Reading an antibody interface with phosphocarrier protein Chr, swap by swap

The starting design is an antibody Fv, a pair of heavy and light variable domains, set against a largely helical patch of phosphocarrier protein Chr from Bacillaceae. All structures and effects on binding here are computed, and none has been tested in an experiment.

Target sequence: MRVKEMKIIKNLPVDSLIKFIETANTFESDIRIKGGNFTIDAKSIIGVLTLVRAGLEVTLITQGDDEEEALKAISHLLL

Starting design: VH: EVTLKESGPALVKPTQTLTLTCTFSGFSISTEYLNAGWIRQPPGKALEWLANIYQYSKNAYNPSLKNRLTISKDTSKNQVVLTMTNMDPVDTATYYCARPLIQGFEVWGQGTMVTVSS VL: DIQMTQSPSSLSASVGDRVTITCLASEDIDLLLAWYQQKPGKAPKLLIYAASILQSGVPSRFSGSGSGTDYTLTISSLQPEDFATYYCQQFRRYPRTFGGGTKVEIK

Computed backbone of the complex, before any changes:
Amino acid sequence: MRVKEMKIIKNLPVDSLIKFIETANTFESDIRIKGGNFTIDAKSIIGVLTLVRAGLEVTLITQGDDEEEALKAISHLLL
Amino acid sequence: EVTLKESGPALVKPTQTLTLTCTFSGFSISTEYLNAGWIRQPPGKALEWLANIYQYSKNAYNPSLKNRLTISKDTSKNQVVLTMTNMDPVDTATYYCARPLIQGFEVWGQGTMVTVSS
Amino acid sequence: DIQMTQSPSSLSASVGDRVTITCLASEDIDLLLAWYQQKPGKAPKLLIYAASILQSGVPSRFSGSGSGTDYTLTISSLQPEDFATYYCQQFRRYPRTFGGGTKVEIK
């Protein structure tokens, strides 16, 4: 399991969020985004489009065989 | 709009290596998030996924074709390349390149027929 | 590997009929499924992704449903242009396996 705390800096229009979800779906690992009042699946279209935005402080959690690669890719797309 | 076109030999002899090229138009793979894949279909049979190449994750390969497949990109030519070694007559199929989106291949090339025969 | 069992393998129906095609996954795929239409001599066309979301430009007579291992493509009122072979594909694990296809013939 890999864990990273970060602030989402990047402005995330719908096209950027679609690329984020697409990238998350390429990994076999489970990928979760934990905010103050929520935990969502990074592969979920509805969860990501509803809750992920610039300025949030989140915990990224990856678990699986490709968890390190997943964490690097997902955190890169949010900075 | 993005379009894809497959190119490569129509005929390959058994044991030879097949090289197929997918050329992208309306999109530069050097400056965008590249995700691309290859799918084949033997005449009259079902679709079979072969490989995907990704911008931010490892390439993925169908394990039933273990060690025969290599997918790569040539950003100078806007191309994705599939190499398949040790071809056999059972590998005769139409080969498609396609662009994956979230859960699906959104854009497909027209396909190229490859016959493997003596 | 996740096996996708598609049924029926073929069917004949009349214009206006409701048609149902089923895919059964060998394990839970958590809605990570696509449906494709393929006409003879053509590349497949994406109809539905994420089990139930229609691709842009797909007629509303097409719908997808299901969860877990059981998924369904429905054509609510079959049209002459819907003569084709239909495939499902799972996106839960590698390899990204397809179903065996369902050939729809129109009388």

Numbering runs sequentially along each chain, without an antibody numbering scheme. Binder residues are marked heavy or light.

In the starting model, heavy Ile102 rests against target Ile18, Glu22 and Ile45. Heavy Tyr33, Tyr54 and Tyr56 meet target Lys19, Thr26 and Thr23, respectively. Heavy Ser57 and Gln103, with light Tyr94 and Arg96, form hydrogen bonds along the target stretch from Asn25 to Glu28. Each trial modifies the incumbent, the best design so far, and is judged against it.

Problem: What does light P95S, which replaces a proline in CDR-L3, do to the starting design?

Solution: It is predicted to impair binding and is dropped. Light Pro95 has no steady target contact, and the variant cannot be placed reliably, so contacts do not explain the loss. The rigid proline may help shape the loop.

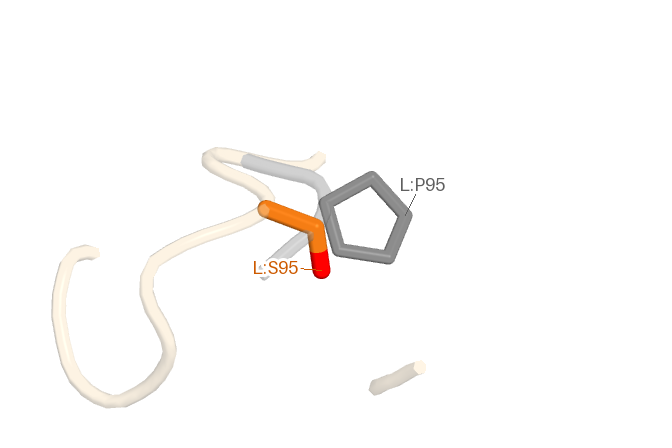
Light P95S, with no target residue near enough to draw; close-ups show old side chains in gray, new ones in orange and any target residues in blue. In every panel, a dashed line is a polar contact in that particular model; the discussion ignores those that don't recur across predictions.

Problem: How do heavy Y33R in CDR-H1 and heavy I102S in CDR-H3 fare together?

Solution: The pair scores far below the incumbent, with no dependable pose. Arginine would bring a positive charge toward target Lys19, while serine is too small and polar to replace isoleucine against target Ile18 and Ile45. Either swap could be responsible.

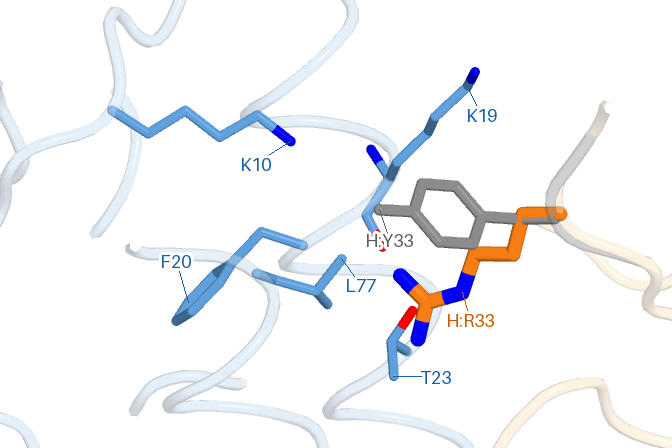
Heavy Y33R, laid onto the incumbent's pose, with target Lys19, Phe20 and Thr23.

Problem: What follows from adding acids through light I53E in CDR-L2 and light Y94D in CDR-L3?

Solution: The variant underperforms badly in silico, and its placement is uncertain. Light Ile53 only grazes target Ile45, but light Tyr94 hydrogen-bonds to the backbone of target Thr26 and lies against target Glu28. Aspartate would lose that reach and might repel the glutamate, although its effect is not isolated.

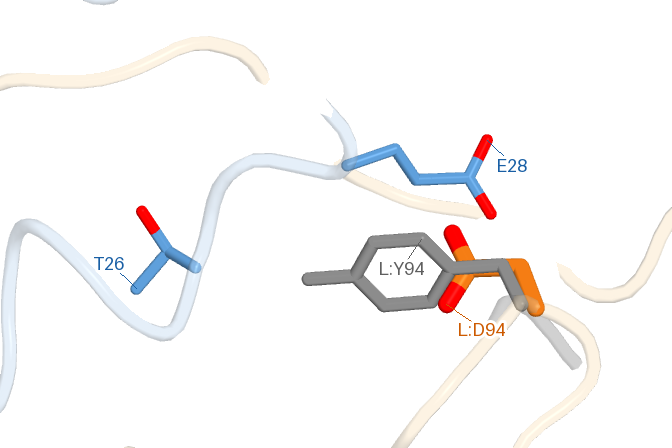
Light Y94D, laid onto the incumbent's pose, with target Thr26 and Glu28.

Problem: How does an uncharged swap at that position, light Y94L, compare?

Solution: It is inferior to the incumbent by the score. The model finds no convincing pose, but leucine lacks tyrosine's ring and hydroxyl, which suggests that hydrophobic bulk alone is insufficient beside target Thr26 and Glu28.

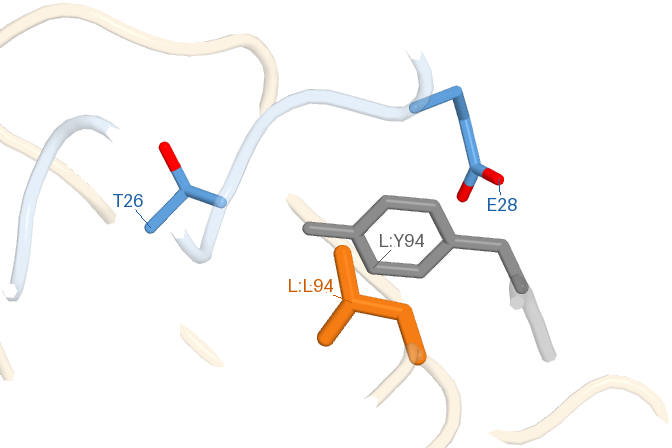
Light Y94L beside target Thr26 and Glu28.

Problem: What happens with heavy Y56F in CDR-H2 plus light R93L in CDR-L3?

Solution: The design is far less likely to bind, by the model, and has no settled pose. One swap removes the hydroxyl from a ring resting on target Thr23, and the other removes a positive charge brushing target Glu28. Either polar group may matter.

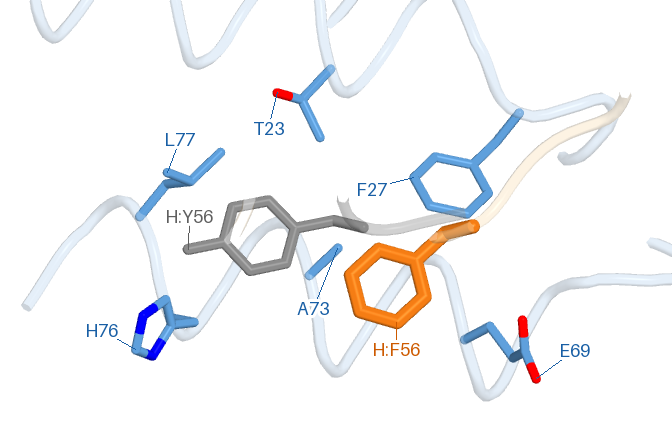
Heavy Y56F with nearby target residues, including Thr23, Phe27 and Leu77.

Problem: How does CDR-H2 respond to the adjacent swaps heavy Y56L and S57W?

Solution: They are predicted to impair binding severely. Heavy Ser57 hydrogen-bonds to target Thr26 and fits against Phe27, where tryptophan may be too large. Leucine meanwhile removes the ring beside target Thr23. Without a trustworthy pose, both explanations remain tentative.

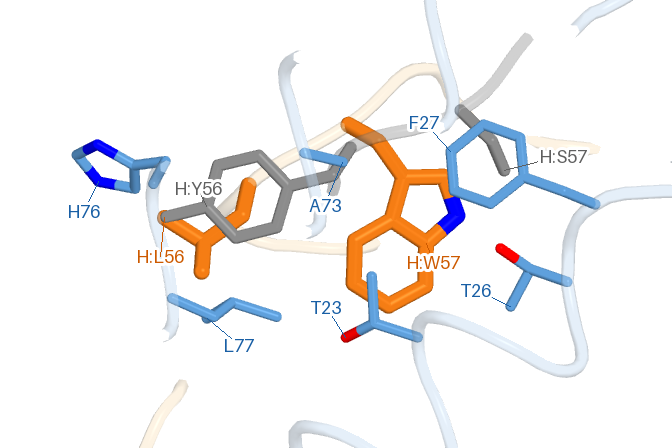
Heavy S57W and Y56L with target residues including Thr23, Thr26 and Phe27.

Problem: What comes of putting rings into CDR-H2 and CDR-H3 with heavy S57Y and I102H?

Solution: This variant scores far below the starting design, still the incumbent, and cannot be positioned with confidence. Tyrosine may crowd target Thr26 and Phe27, and the more polar histidine may be a poor match for target Ile18 and Ile45.

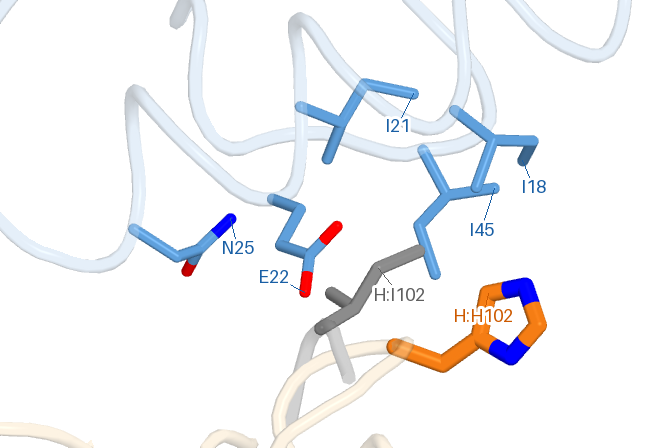
Heavy I102H, laid onto the incumbent's pose, with target Ile18, Ile21, Glu22, Asn25 and Ile45.

Problem: What is the effect of heavy N35G in CDR-H1 with light D30N in CDR-L1?

Solution: The pair is far superior by the score and becomes the incumbent. Light Asp30 sits near the like charge of target Asp41, whereas neutral asparagine hydrogen-bonds to it. Heavy Gly35 gives up only glancing contact with target Glu22 and Thr26. Elsewhere, light Arg93 gains a salt bridge to target Asp30, while heavy Gln103 loses its hydrogen bond to target Asn25. Relief of repulsion is a plausible cause, but this trial does not separate the swaps.

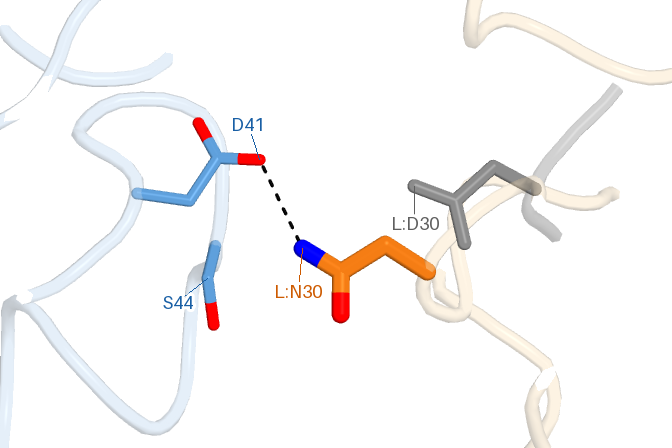
Light D30N with target Asp41 and Ser44.

Problem: Where do heavy L34K in CDR-H1 and light A50F in CDR-L2 leave the design?

Solution: It scores about level with the incumbent, and neither swap is kept. Lysine preserves leucine's contact with target Glu22 and adds a salt bridge. Phenylalanine spreads over target Ser44, Ile45 and Ile46, where alanine only skims Ile45. The added contacts bring no clear predicted benefit, perhaps because burying a charge or fitting a ring has its own cost.

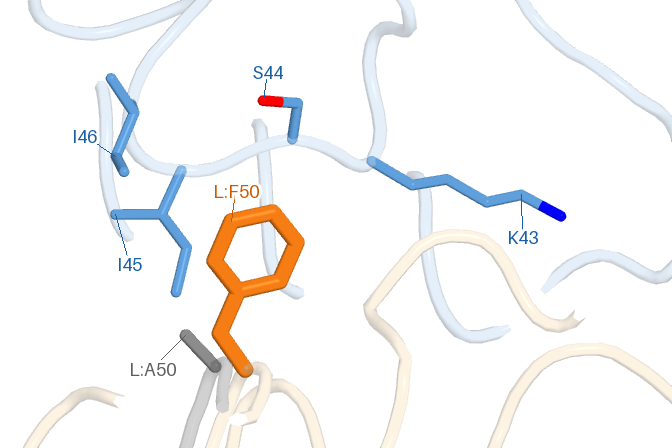
Light A50F with target Lys43, Ser44, Ile45 and Ile46.

Problem: What does removing a CDR-H3 side chain through heavy L101G do?

Solution: The variant underperforms in silico and is set aside. Leucine leans on target Glu22, which glycine hardly reaches. Lost packing or a looser loop could account for the decline.

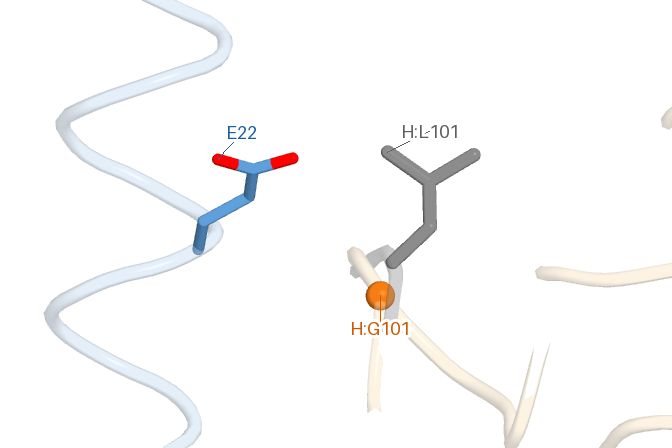
Heavy L101G beside target Glu22.

Problem: How do light L32W in CDR-L1 and light F91N in CDR-L3 perform?

Solution: Together they are far inferior by the score. Tryptophan extends leucine's contact with target Lys43 to Ile21 and Asn25 and bonds to the Lys43 backbone, while light residue 91 keeps its backbone bond to target Asn25. However, heavy Gln103 loses its bond to the target Lys43 backbone, and light Asn30 loses its bond to target Asp41. The large ring may displace neighbors, or losing phenylalanine may weaken loop support.

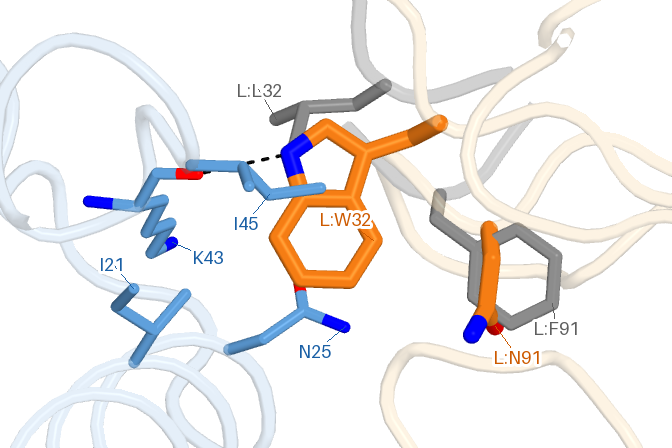
Light L32W and F91N with target Ile21, Asn25, Lys43 and Ile45.

Problem: What if heavy L101G comes with heavy S57N in CDR-H2?

Solution: The combination outperforms the incumbent in silico, and both swaps carry forward. Asparagine retains serine's hydrogen bond to target Thr26 and contact with Phe27, and also bonds to the Thr26 backbone. Heavy Tyr56 settles against target Thr23 and Leu77, and heavy Gln103 regains its bond to target Asn25, though the bond from light Asn30 to target Asp41 disappears. Glycine again scarcely reaches target Glu22. Since L101G alone scores below the same incumbent, the gain points to S57N.

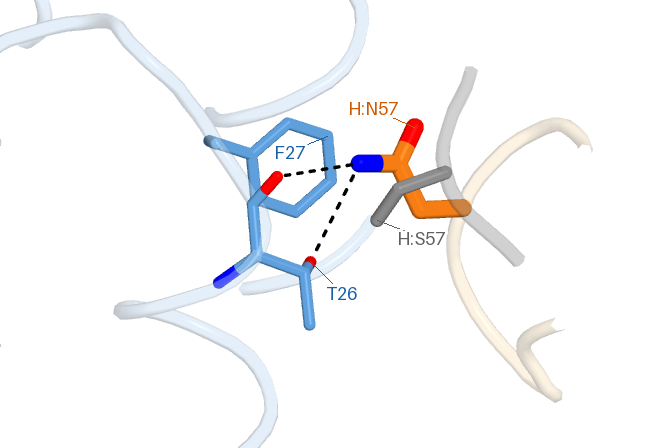
Heavy S57N with target Thr26 and Phe27.

Problem: What results from heavy N57S together with light L31K in CDR-L1?

Solution: The model makes this design much less likely to bind. Serine gives up the bond to the target Thr26 backbone, and heavy Tyr33 loses its packing against target Lys19 and Glu22. This fits a preference for asparagine at heavy 57. Light residue 31 makes no lasting target contact in either form, but an indirect effect cannot be excluded.

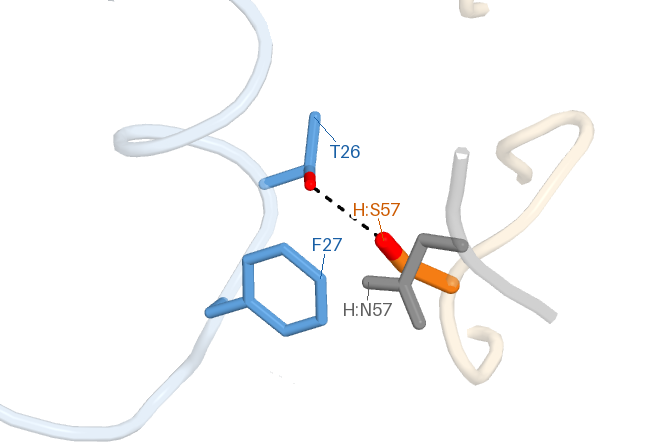
Heavy N57S with target Thr26 and Phe27.

Problem: How does the design take heavy Y54R in CDR-H2 with light Y94V in CDR-L3?

Solution: It scores far below the incumbent. Arginine stays against target Thr26, bonds to its backbone and forms a salt bridge with target Glu28. Valine still touches Glu28 but loses tyrosine's hydrogen bonds and packing against Thr26. Heavy Asn57 also loses a bond to that threonine. The new salt bridge apparently cannot offset these losses.

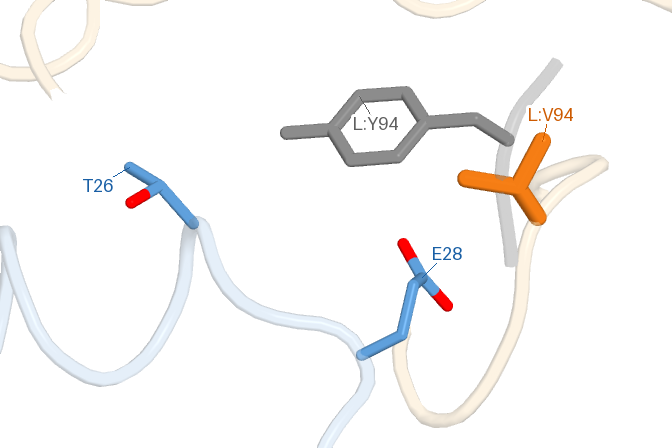
Light Y94V with target Thr26 and Glu28.

Problem: What does a small polar side chain do there, with light Y94N alone?

Solution: It is predicted to impair binding greatly. The light residue's backbone bond to target Glu28 survives, but the packing against target Thr26 and Glu28 vanishes, along with the bond to the Thr26 backbone. Taken with the leucine result, this suggests the site needs both tyrosine's broad ring and its polar tip.

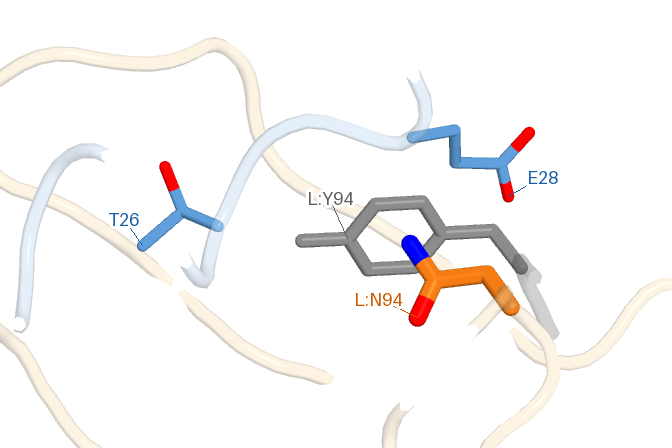
Light Y94N with target Thr26 and Glu28.

Problem: What happens when heavy Y33F removes a hydroxyl from CDR-H1?

Solution: The variant underperforms by a wide margin in silico. Tyrosine lies against target Lys19 and Glu22, whereas phenylalanine holds no steady contact. Heavy Asn57 and light Tyr94 also lose hydrogen bonding to the target. The hydroxyl may help seat the ring on this polar part of the helix.

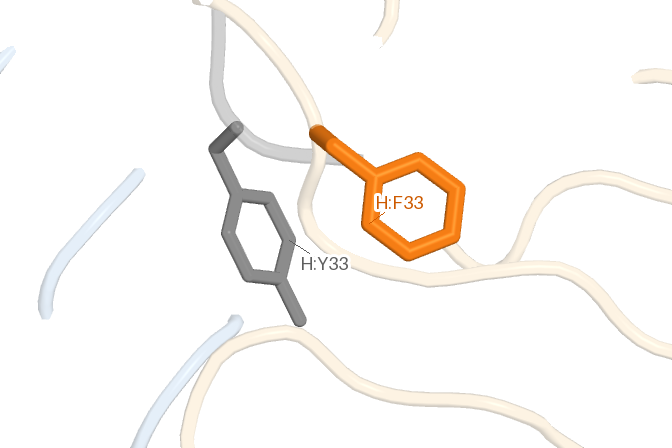
Heavy Y33F, with the old binder laid onto the new pose and no target residue near enough to draw.

Problem: How does heavy G35N, restoring the starting residue in CDR-H1, compare?

Solution: It is predicted to improve binding and becomes the incumbent. Asparagine only brushes target Glu22 and Thr26, where glycine has no steady contact. Heavy Ile102 gains packing against target Ile21, while heavy Tyr56 loses its packing against target Thr23. The benefit may be indirect, through firmer loop support. It also suggests that light D30N drives the earlier joint gain with heavy N35G, although the background has since changed.

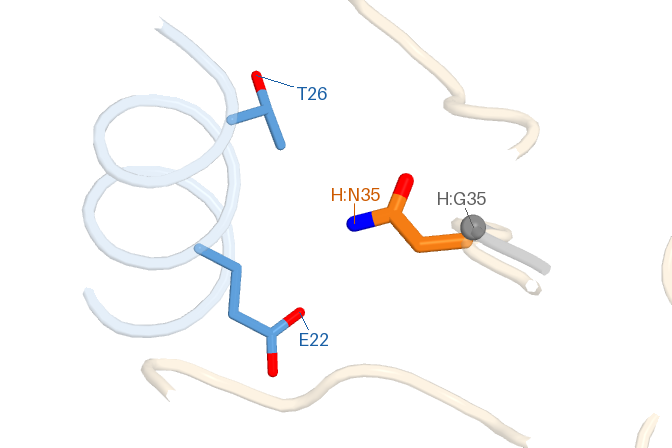
Heavy G35N with target Glu22 and Thr26.

Problem: What does heavy Y54R do on its own, with light Tyr94 in place?

Solution: It is far inferior by the score, so the incumbent stays. Arginine keeps the contact with target Thr26 and bonds to its backbone, but heavy Asn57 loses its own bond to that backbone. Heavy Tyr33 and Tyr56 also slip from target Glu22 and Leu77, respectively. Arginine may compete with its neighbor and shift the interface.

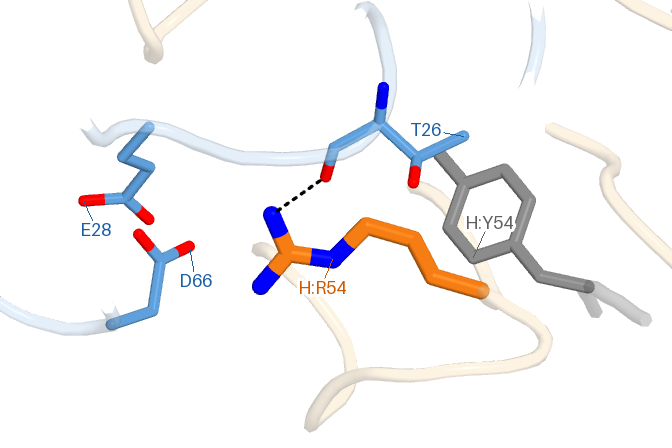
Heavy Y54R with target Thr26, Glu28 and Asp66.

The best design overall carries heavy S57N, heavy L101G and light D30N. It scores far above the start, and its interface is modeled with confidence.

Final design: VH: EVTLKESGPALVKPTQTLTLTCTFSGFSISTEYLNAGWIRQPPGKALEWLANIYQYNKNAYNPSLKNRLTISKDTSKNQVVLTMTNMDPVDTATYYCARPGIQGFEVWGQGTMVTVSS VL: DIQMTQSPSSLSASVGDRVTITCLASEDINLLLAWYQQKPGKAPKLLIYAASILQSGVPSRFSGSGSGTDYTLTISSLQPEDFATYYCQQFRRYPRTFGGGTKVEIK

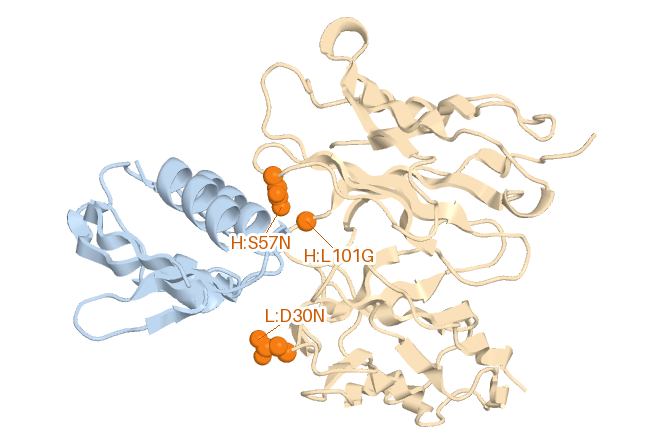
The final complex, with the target pale blue, the binder pale orange and side chains that differ from the start as orange spheres.

The predictions favor a binder that surrounds target Asn25 through Glu28 with rings and well-placed hydrogen bonds. That means tyrosine at light 94 and heavy 54 and asparagine at heavy 57, with heavy Gln103 and light Arg96, neither varied here, bonding to target Asn25. Along the helix, they favor tyrosine at heavy 33 and appear to favor a branched hydrophobic residue at heavy 102 against target Ile18, Ile21 and Ile45, though that position is changed only in pairs. Asparagine is preferred to glycine at heavy 35, and a neutral residue seems best at light 30 near target Asp41.

The predictions argue against replacing those tyrosines or light Pro95 and, less directly, against large rings at heavy 57 or acids facing target acids. Heavy Gly101 is carried along without evidence of a benefit of its own. An added salt bridge or larger contact surface does not ensure better predicted binding, especially when neighboring residues lose their hold.